Client: The target is Ribonuclease P protein component 2 from Candidatus Bathyarchaeota archaeon: MRRRYMLVKIDSEKGVDGRDFQNAVWSSIICLFGEYGASQVEVNLIEYDREKGTAILRCPHKALSIVRAAMAAITRINNVEAAVHVLLVSGTLRALRKKSEEIFMRGKTKSNMLKQS

The starting nanobody, numbered sequentially along its chain, is: EVQLLESGGGEVQPGGSLRLSCAASGFTIDDYQMHWYRQAPGKQREWVSTIMPGGLTVYAESVKGRFTISRDNAKNTLYLQMSSLRAEDTAVYYCARYDEDDDDPRVWGQGTLVTVKP

Modelled complex:
């Protein structure tokens, strides 16, 4: 079974606990896909960084579109306004992390240039 | 070694209750979606209930309101509390964790038989 890894950024005014994030993702999937449908979608939290507001999720390639839609539909986590962004998708964790480092470095450079102008 | 072991099955009268247990070893159940399935004689295996990481639960319509899935993370054990049992609930019950890839083989328990006698 082919898998997909997603690097996810969680934007909120307050730190978001990993368990609350997981519940928000599952609640959104249930809302969009129904209870039986949600039971058939395998999603795993591989890594969570509360301080950076980032997560790595894994799902089957066939479930990627619904999982992305479910995350895009999130507007609150534990009754706090939040937004969830999928930054990268990759077929392996190693490739995801490599791309994450490259994009993060480019983003810092571009942001610094804009502030200077 | 990843293993799942169901227990708690038996014979019960209509309207009765049973609690099934599924002891897990080799992985932490709190990290995975955990499922109950059942298979009646001569029928296909059907989904009963799922508990998500984080604790959200979902149920098949045929058991909603009568069955409760739960877990005890300290004991690494999944439960199915069944009440208001009916003849059509007679089946072998399996707990399961779905396969994630070739490196994480599909894990099913051996099953526990529930018989609801008329």

Consultant: All structures and changes in binding described here are predicted, not measured.

Client: In the first round, do D30S, G54L and G55A together hurt or help the nanobody's binding?

Consultant: They hurt predicted binding badly. In the starting binder, Asp30 in CDR1 forms a salt bridge with target Arg19. In CDR2, Gly54 makes a backbone hydrogen bond to target Asn23, which Gly55 just grazes. The variant has no reliable placement. Larger side chains may crowd or strain the glycine turn, but no single replacement can be blamed. The start remains the working design.

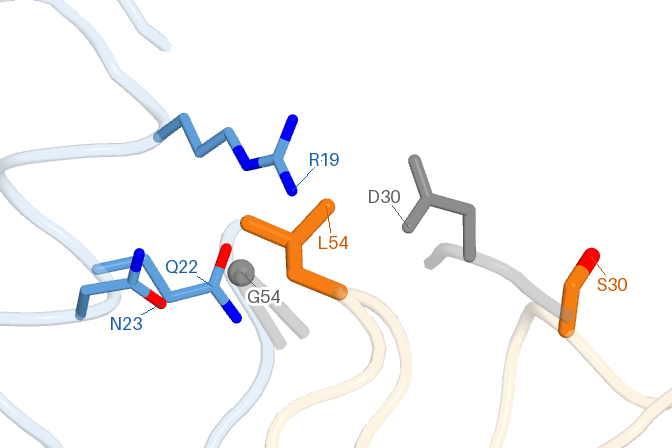
G54L and D30S are shown near target Arg19, Gln22 and Asn23, with old side chains gray, new ones orange and target residues blue. The close-ups each come from a single predicted structure, whose polar contacts are dashed; the text counts only contacts that most of the models share.

Client: How does a variant with D30T, Y98M and D104E bind compared with the working design?

Consultant: It is predicted to bind much more weakly, so we leave it. It gives up the binder's charge facing target Arg19 and the Tyr98 ring resting against target Glu42, while binder Asp104 has no steady contact to lose. Either loss could matter, but the modelled complex is too uncertain to say what the new side chains do.

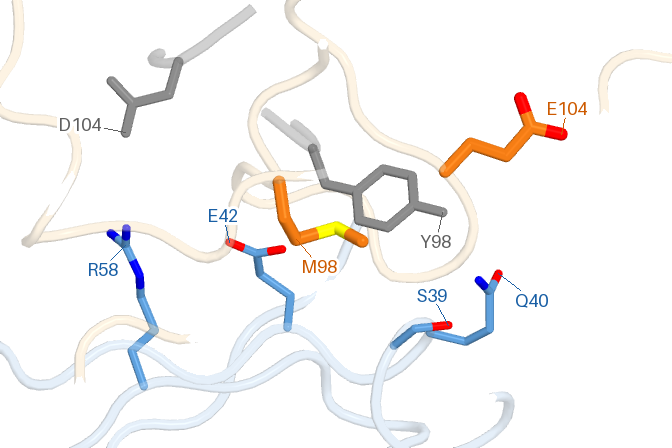
Y98M and D104E are overlaid on the earlier design's pose, beside target Ser39, Gln40, Glu42 and Arg58.

Client: Does P53Q improve recognition of the target?

Consultant: No, predicted recognition is about the same. Binder Pro53 lies against target Trp26, whereas glutamine hydrogen-bonds to the backbone of target Val43. Meanwhile, binder Gln33 loses its own bond to that backbone, and the Asp30 salt bridge to target Arg19 goes. Gains and losses seem to cancel, and we keep proline.

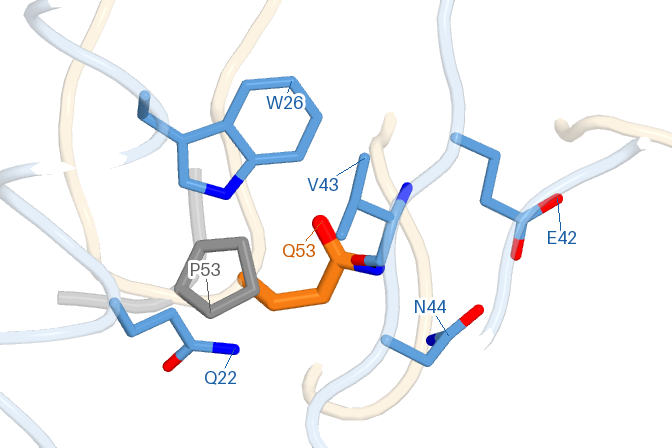
P53Q is shown with target Gln22, Trp26 and Val43.

Client: Do M52F, G54N and D101E cost us anything in binding?

Consultant: Yes, a great deal of predicted binding is lost. Binder Met52 sits against target Trp26 and Ala38, Gly54 bonds to target Asn23, and Asp101 only brushes target Arg3. No dependable complex emerges for the variant. A rigid phenyl ring may fit poorly where flexible methionine lies, though the other replacements could equally be responsible. None is kept.

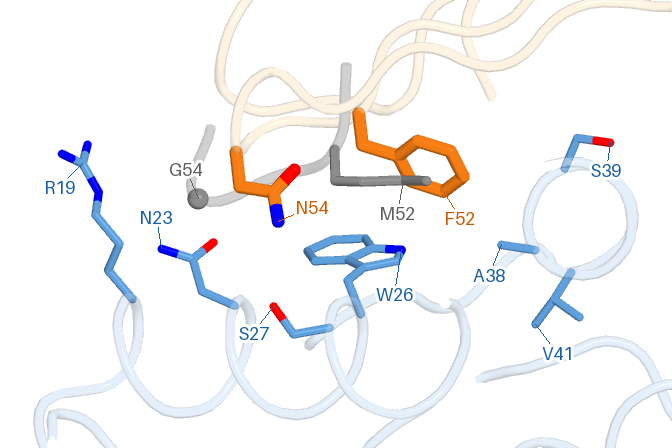
M52F and G54N appear with target Asn23, Trp26 and Ala38.

Client: Would P105S disrupt binding?

Consultant: No, it enhances predicted binding and joins the working design. Neither proline nor serine at this CDR3 position touches the target steadily. However, nearby binder Asp103 gains packing and a salt bridge with target Arg3, while binder Leu56 loses contact with target Asn23. Proline restricts the backbone, so serine plausibly frees the loop to bring an acidic side chain to a basic one.

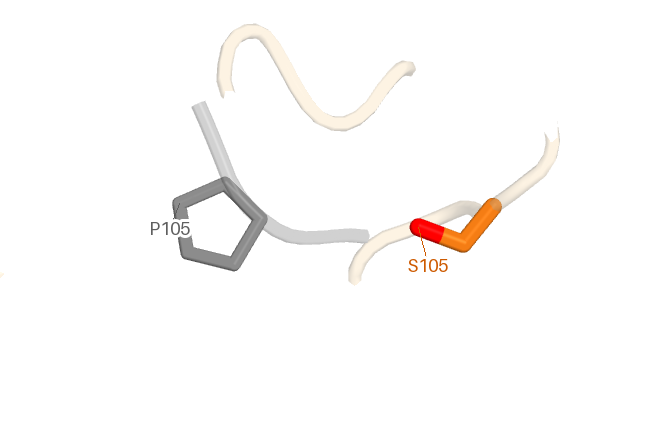
P105S is shown with the old binder laid onto the new pose and no target residue close enough to draw.

Client: Would you expect Q33F to loosen the binder's hold?

Consultant: Yes, the predicted hold loosens. Binder Gln33 leans on target Trp26 and hydrogen-bonds to the backbone of target Val41. Phenylalanine presses against target Trp26, Val41 and Glu42, and binder Thr50 gains contact with target Ser39, but the ring cannot supply that hydrogen bond. Extra packing apparently fails to make up for a polar partner to the target's backbone. We keep glutamine.

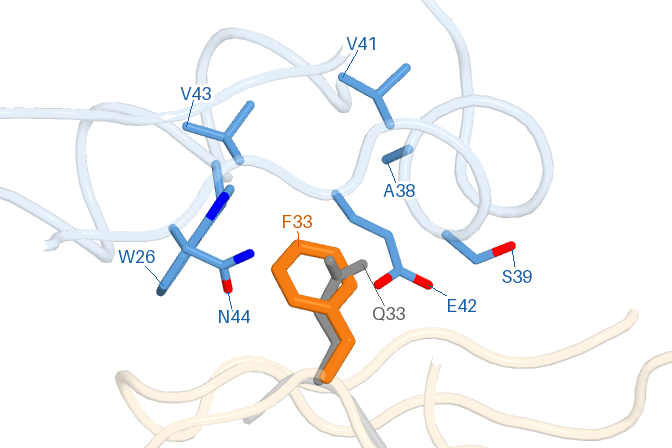
Q33F is shown among target Trp26, Ser39, Val41 and Glu42.

Client: Does Q33N hurt or help?

Consultant: Neither, according to the prediction. The shorter amide retains the contact with target Trp26 and the bond to the Val41 backbone, and adds packing and a hydrogen bond with target Glu42. Elsewhere, binder Asp30 loses its salt bridge to target Arg19, and binder Asp103 stops resting against target Arg3. It looks like an even trade, and the working design stays as it is.

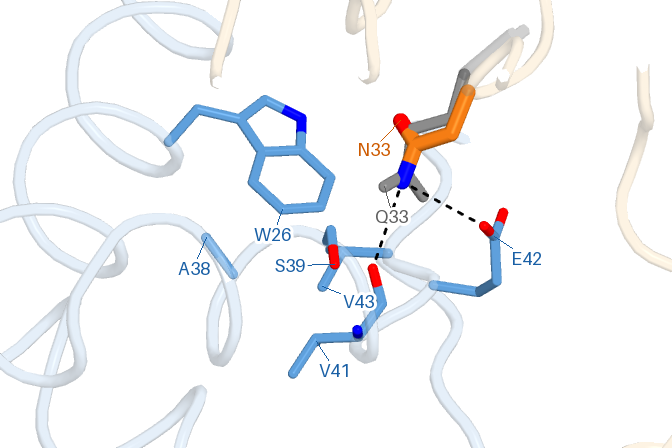
Q33N is shown beside target Trp26, Val41 and Glu42.

Client: How does Q33N combined with M52A and L56F compare with the working design?

Consultant: It is predicted to bind more tightly, and all three replacements are carried forward. Binder Asn33 hydrogen-bonds to the backbone of target Ser39 and Val41, and meets target Glu42 through packing and a backbone hydrogen bond. Ala52 still touches target Trp26 but no longer Ala38. Where Leu56 meets target Trp26 and Ser27, Phe56 spans Asn23, Trp26 and Ile30 along that helix.

Binder Thr50 and Val58 also settle against target Ser39, and Asp31 gains a backbone hydrogen bond to target Asn44. In exchange, the binder loses Asp30's bridge to target Arg19, Tyr59's backbone bond to target Glu35 and Asp103's packing against target Arg3. Since Q33N alone is neutral, the gain seems to need at least one CDR2 replacement. Perhaps alanine makes room while the ring covers more of the helix, but their contributions cannot be separated.

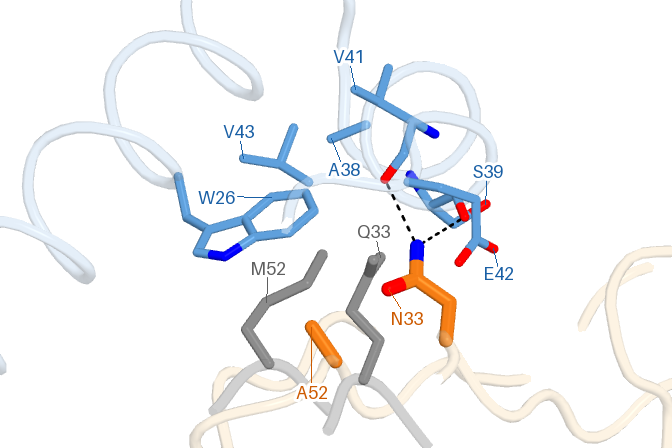
Q33N and M52A appear with target Trp26, Ala38, Ser39, Val41 and Glu42.

Client: On this background, does P53Q improve recognition?

Consultant: No, predicted recognition worsens sharply, so proline stays. Binder Pro53 here only skims target Gln22, Val43 and Asn44. Glutamine hydrogen-bonds to target Asn44 and the Leu45 backbone, and rests against Leu45. The binder shifts, and its Asn33 trades bonds to the target backbone at Ser39 and Val41 for one at Val43. A replacement that is neutral in one setting can be costly in another, here possibly because its new bonds pull the binder out of position.

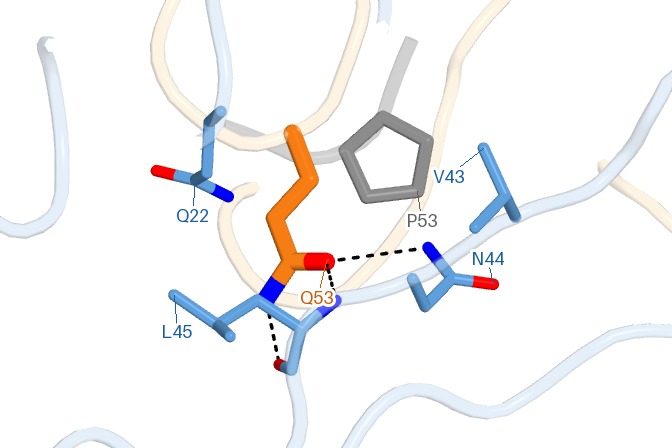
P53Q is shown with target Gln22, Val43, Asn44 and Leu45.

Client: Does E100Y cost us any binding?

Consultant: Yes, the predicted loss is large. Binder Glu100, paired with target Arg58 in the starting design, now forms a salt bridge with target Arg3. Tyrosine instead hydrogen-bonds to target Glu42 and lies against Pro60. Binder Asp31 also loses its bond to target Asn44, and Asp103 its packing against target Lys62. This basic patch appears to prefer a negative charge, and we keep glutamate.

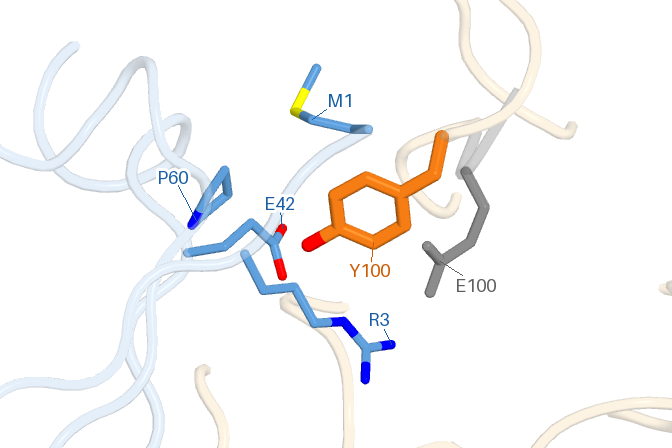
E100Y is shown near target Met1, Arg3, Glu42 and Pro60.

Client: Would N33D, A52T and E100D disrupt binding?

Consultant: Yes, predicted binding is severely disrupted, and we drop them. With no trustworthy placement, the reasons are conjecture. Aspartate at binder position 33 lacks the amide that donates hydrogen bonds to the target backbone, and puts a negative charge near target Glu42. Branched Thr52 could crowd target Trp26, and Asp100 has less reach toward target Arg3.

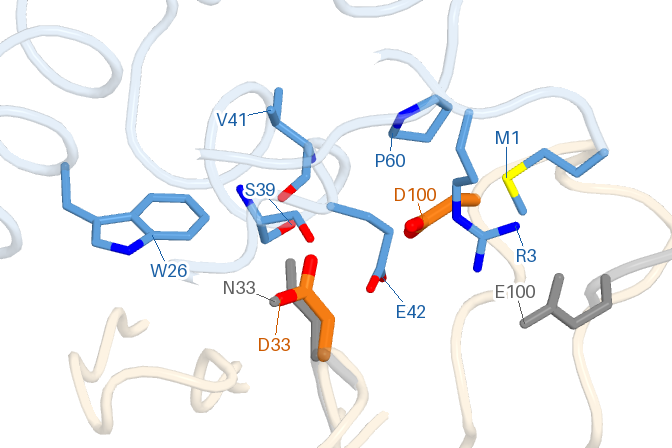
N33D and E100D are overlaid on the earlier design's pose, near target Arg3, Ser39, Val41 and Glu42.

Client: Would you expect N33H, P53L and R106S to loosen the hold?

Consultant: Yes, the predicted hold is far looser, so none is adopted. They remove the binder amide that bonds to target Ser39 and Val41, enlarge the lightly engaged Pro53, and take away Arg106, which hydrogen-bonds to target Gln40. The variant finds no convincing position on the target, so its contacts cannot tell us which matters most.

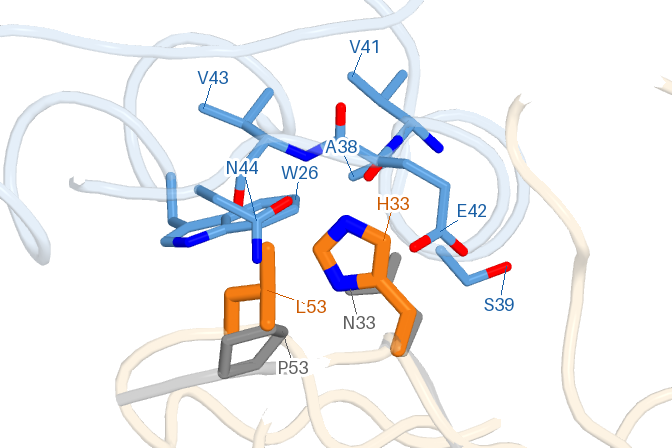
N33H and P53L are overlaid on the earlier design's pose, with target Trp26, Ser39, Val41 and Asn44.

Client: Does N33H alone hurt or help?

Consultant: It hurts predicted binding greatly. Histidine lies against target Trp26 and Glu42 and bonds to the Val43 backbone, in place of asparagine's bonds to Ser39 and Val41. The binder moves, and its His35 gains a hydrogen bond to target Glu42, but Thr50 and Val58 leave target Ser39 and Asp31 loses its bond to target Asn44. The ring seems unable to reproduce the small amide's fit, which could be enough to explain the previous round too. Asparagine stays.

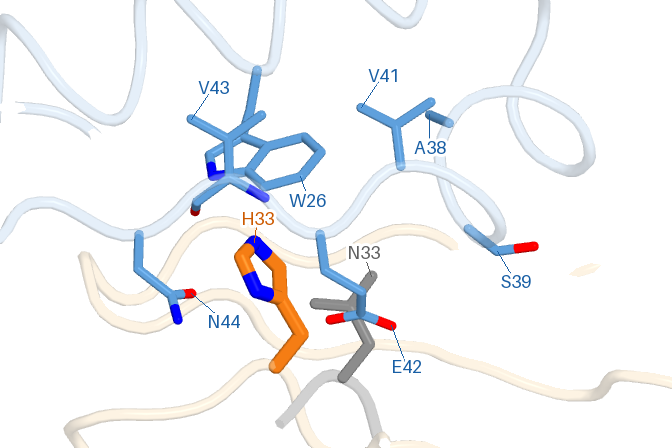
N33H is shown among target Trp26, Ser39, Val41, Glu42 and Val43.

Client: How does the Y59W variant bind compared with the working design?

Consultant: Far more weakly, in the prediction, so we retain tyrosine. Either ring makes only glancing contact with target Glu35, so the local contacts do not explain the result. The binder does shift, with its Glu61 gaining a backbone bond to target Glu35 and its Asp31 losing the one to target Asn44. Its Asn33 swaps bonds to target Ser39 and Val41 for bonds to Glu42 and Val43.

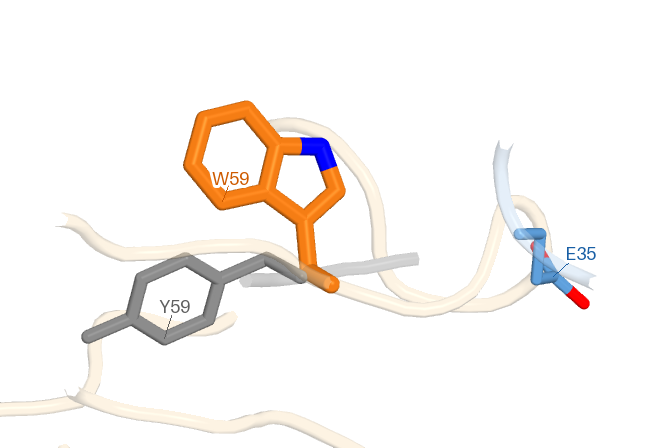
Y59W is shown beside target Glu35.

Client: Do F56L, Y98F and E100D improve recognition?

Consultant: No, predicted recognition worsens, and they are set aside. Binder Leu56 keeps target Asn23 and Trp26 but touches Ser27 in place of Ile30. Phe98 keeps target Glu42 but loses Met1. Asp100 moves its salt bridge to target Arg58 and makes a backbone hydrogen bond to Arg3. The repositioned binder regains Asp30's bridge to target Arg19, yet its Asn33, Thr50 and Val58 all lose their contacts with target Ser39. Poorer coverage of target Ile30 and Ser39 may be the cost, though no replacement is isolated.

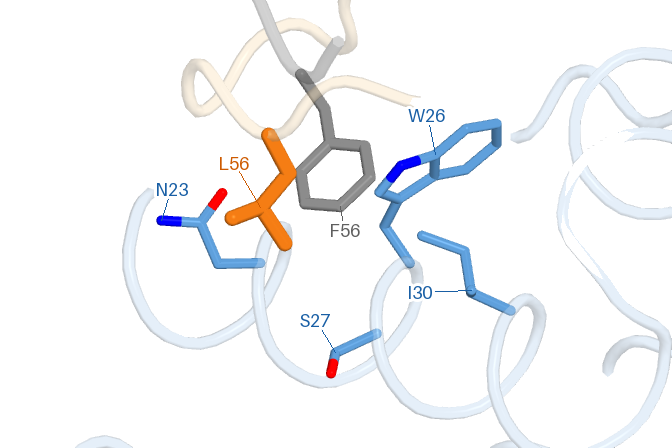
F56L is shown against target Asn23, Trp26, Ser27 and Ile30.

Client: Do D31N, N33F and G54A cost us anything?

Consultant: Yes, predicted binding falls, and the working design stands. Binder Asn31 has no lasting contact, whereas Asp31 bonds to target Asn44. Phe33 rests against target Trp26, Glu42 and Val43 without asparagine's hydrogen bonds, and Ala54 makes a backbone bond to target Arg19 where glycine just grazes Gln22. As the binder shifts, its Phe56 leaves target Ile30 and its Glu100 loses the bridge to target Arg3. This echoes Q33F, although the other replacements may contribute.

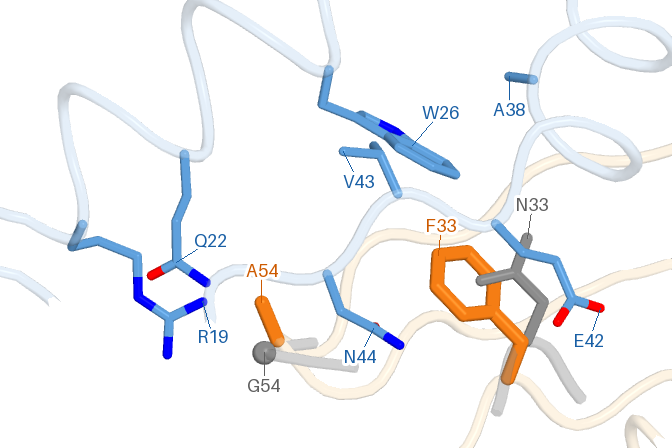
N33F and G54A appear with target Arg19, Gln22, Trp26, Glu42 and Val43.

Client: Which design comes out best overall?

Consultant: The one carrying Q33N, M52A, L56F and P105S, which is predicted to bind far better than the start, with a confidently modelled interface: EVQLLESGGGEVQPGGSLRLSCAASGFTIDDYNMHWYRQAPGKQREWVSTIAPGGFTVYAESVKGRFTISRDNAKNTLYLQMSSLRAEDTAVYYCARYDEDDDDSRVWGQGTLVTVKP

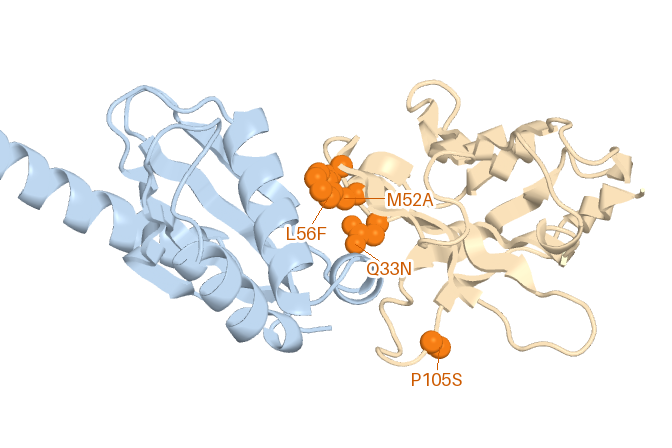
The whole final complex is shown with the target pale blue, the binder pale orange and side chains that differ from the start as orange spheres.

Client: What does this target want from a binder?

Consultant: The predictions favor a small, neutral amide at binder position 33, bonding to the target backbone at Ser39 and Val41. They pair it with a small Ala52 and an aromatic Phe56 over the target helix bearing Trp26 and Ile30. Binder Trp47, Thr50 and Val58 gather around target Ser39, while Tyr98 covers target Met1 and Glu42.

Around that core they favor complementary charges, with binder Lys64 facing target Glu35, Glu100 facing target Arg3 and Asp103 facing target Lys62. Binder Asp31 and Arg106 add hydrogen bonds to target Asn44 and Gln40, respectively, and serine is preferred to proline at binder position 105, probably through the loop's shape.

In this binder, the predictions argue against rings at 33, glutamine at 53, tryptophan at 59 and tyrosine at 100. Replacing Gly54 also calls for caution, though it fares poorly only in combinations and is never changed alone. A new contact tends to be a poor bargain when it moves the binder away from target Ser39 and Val41.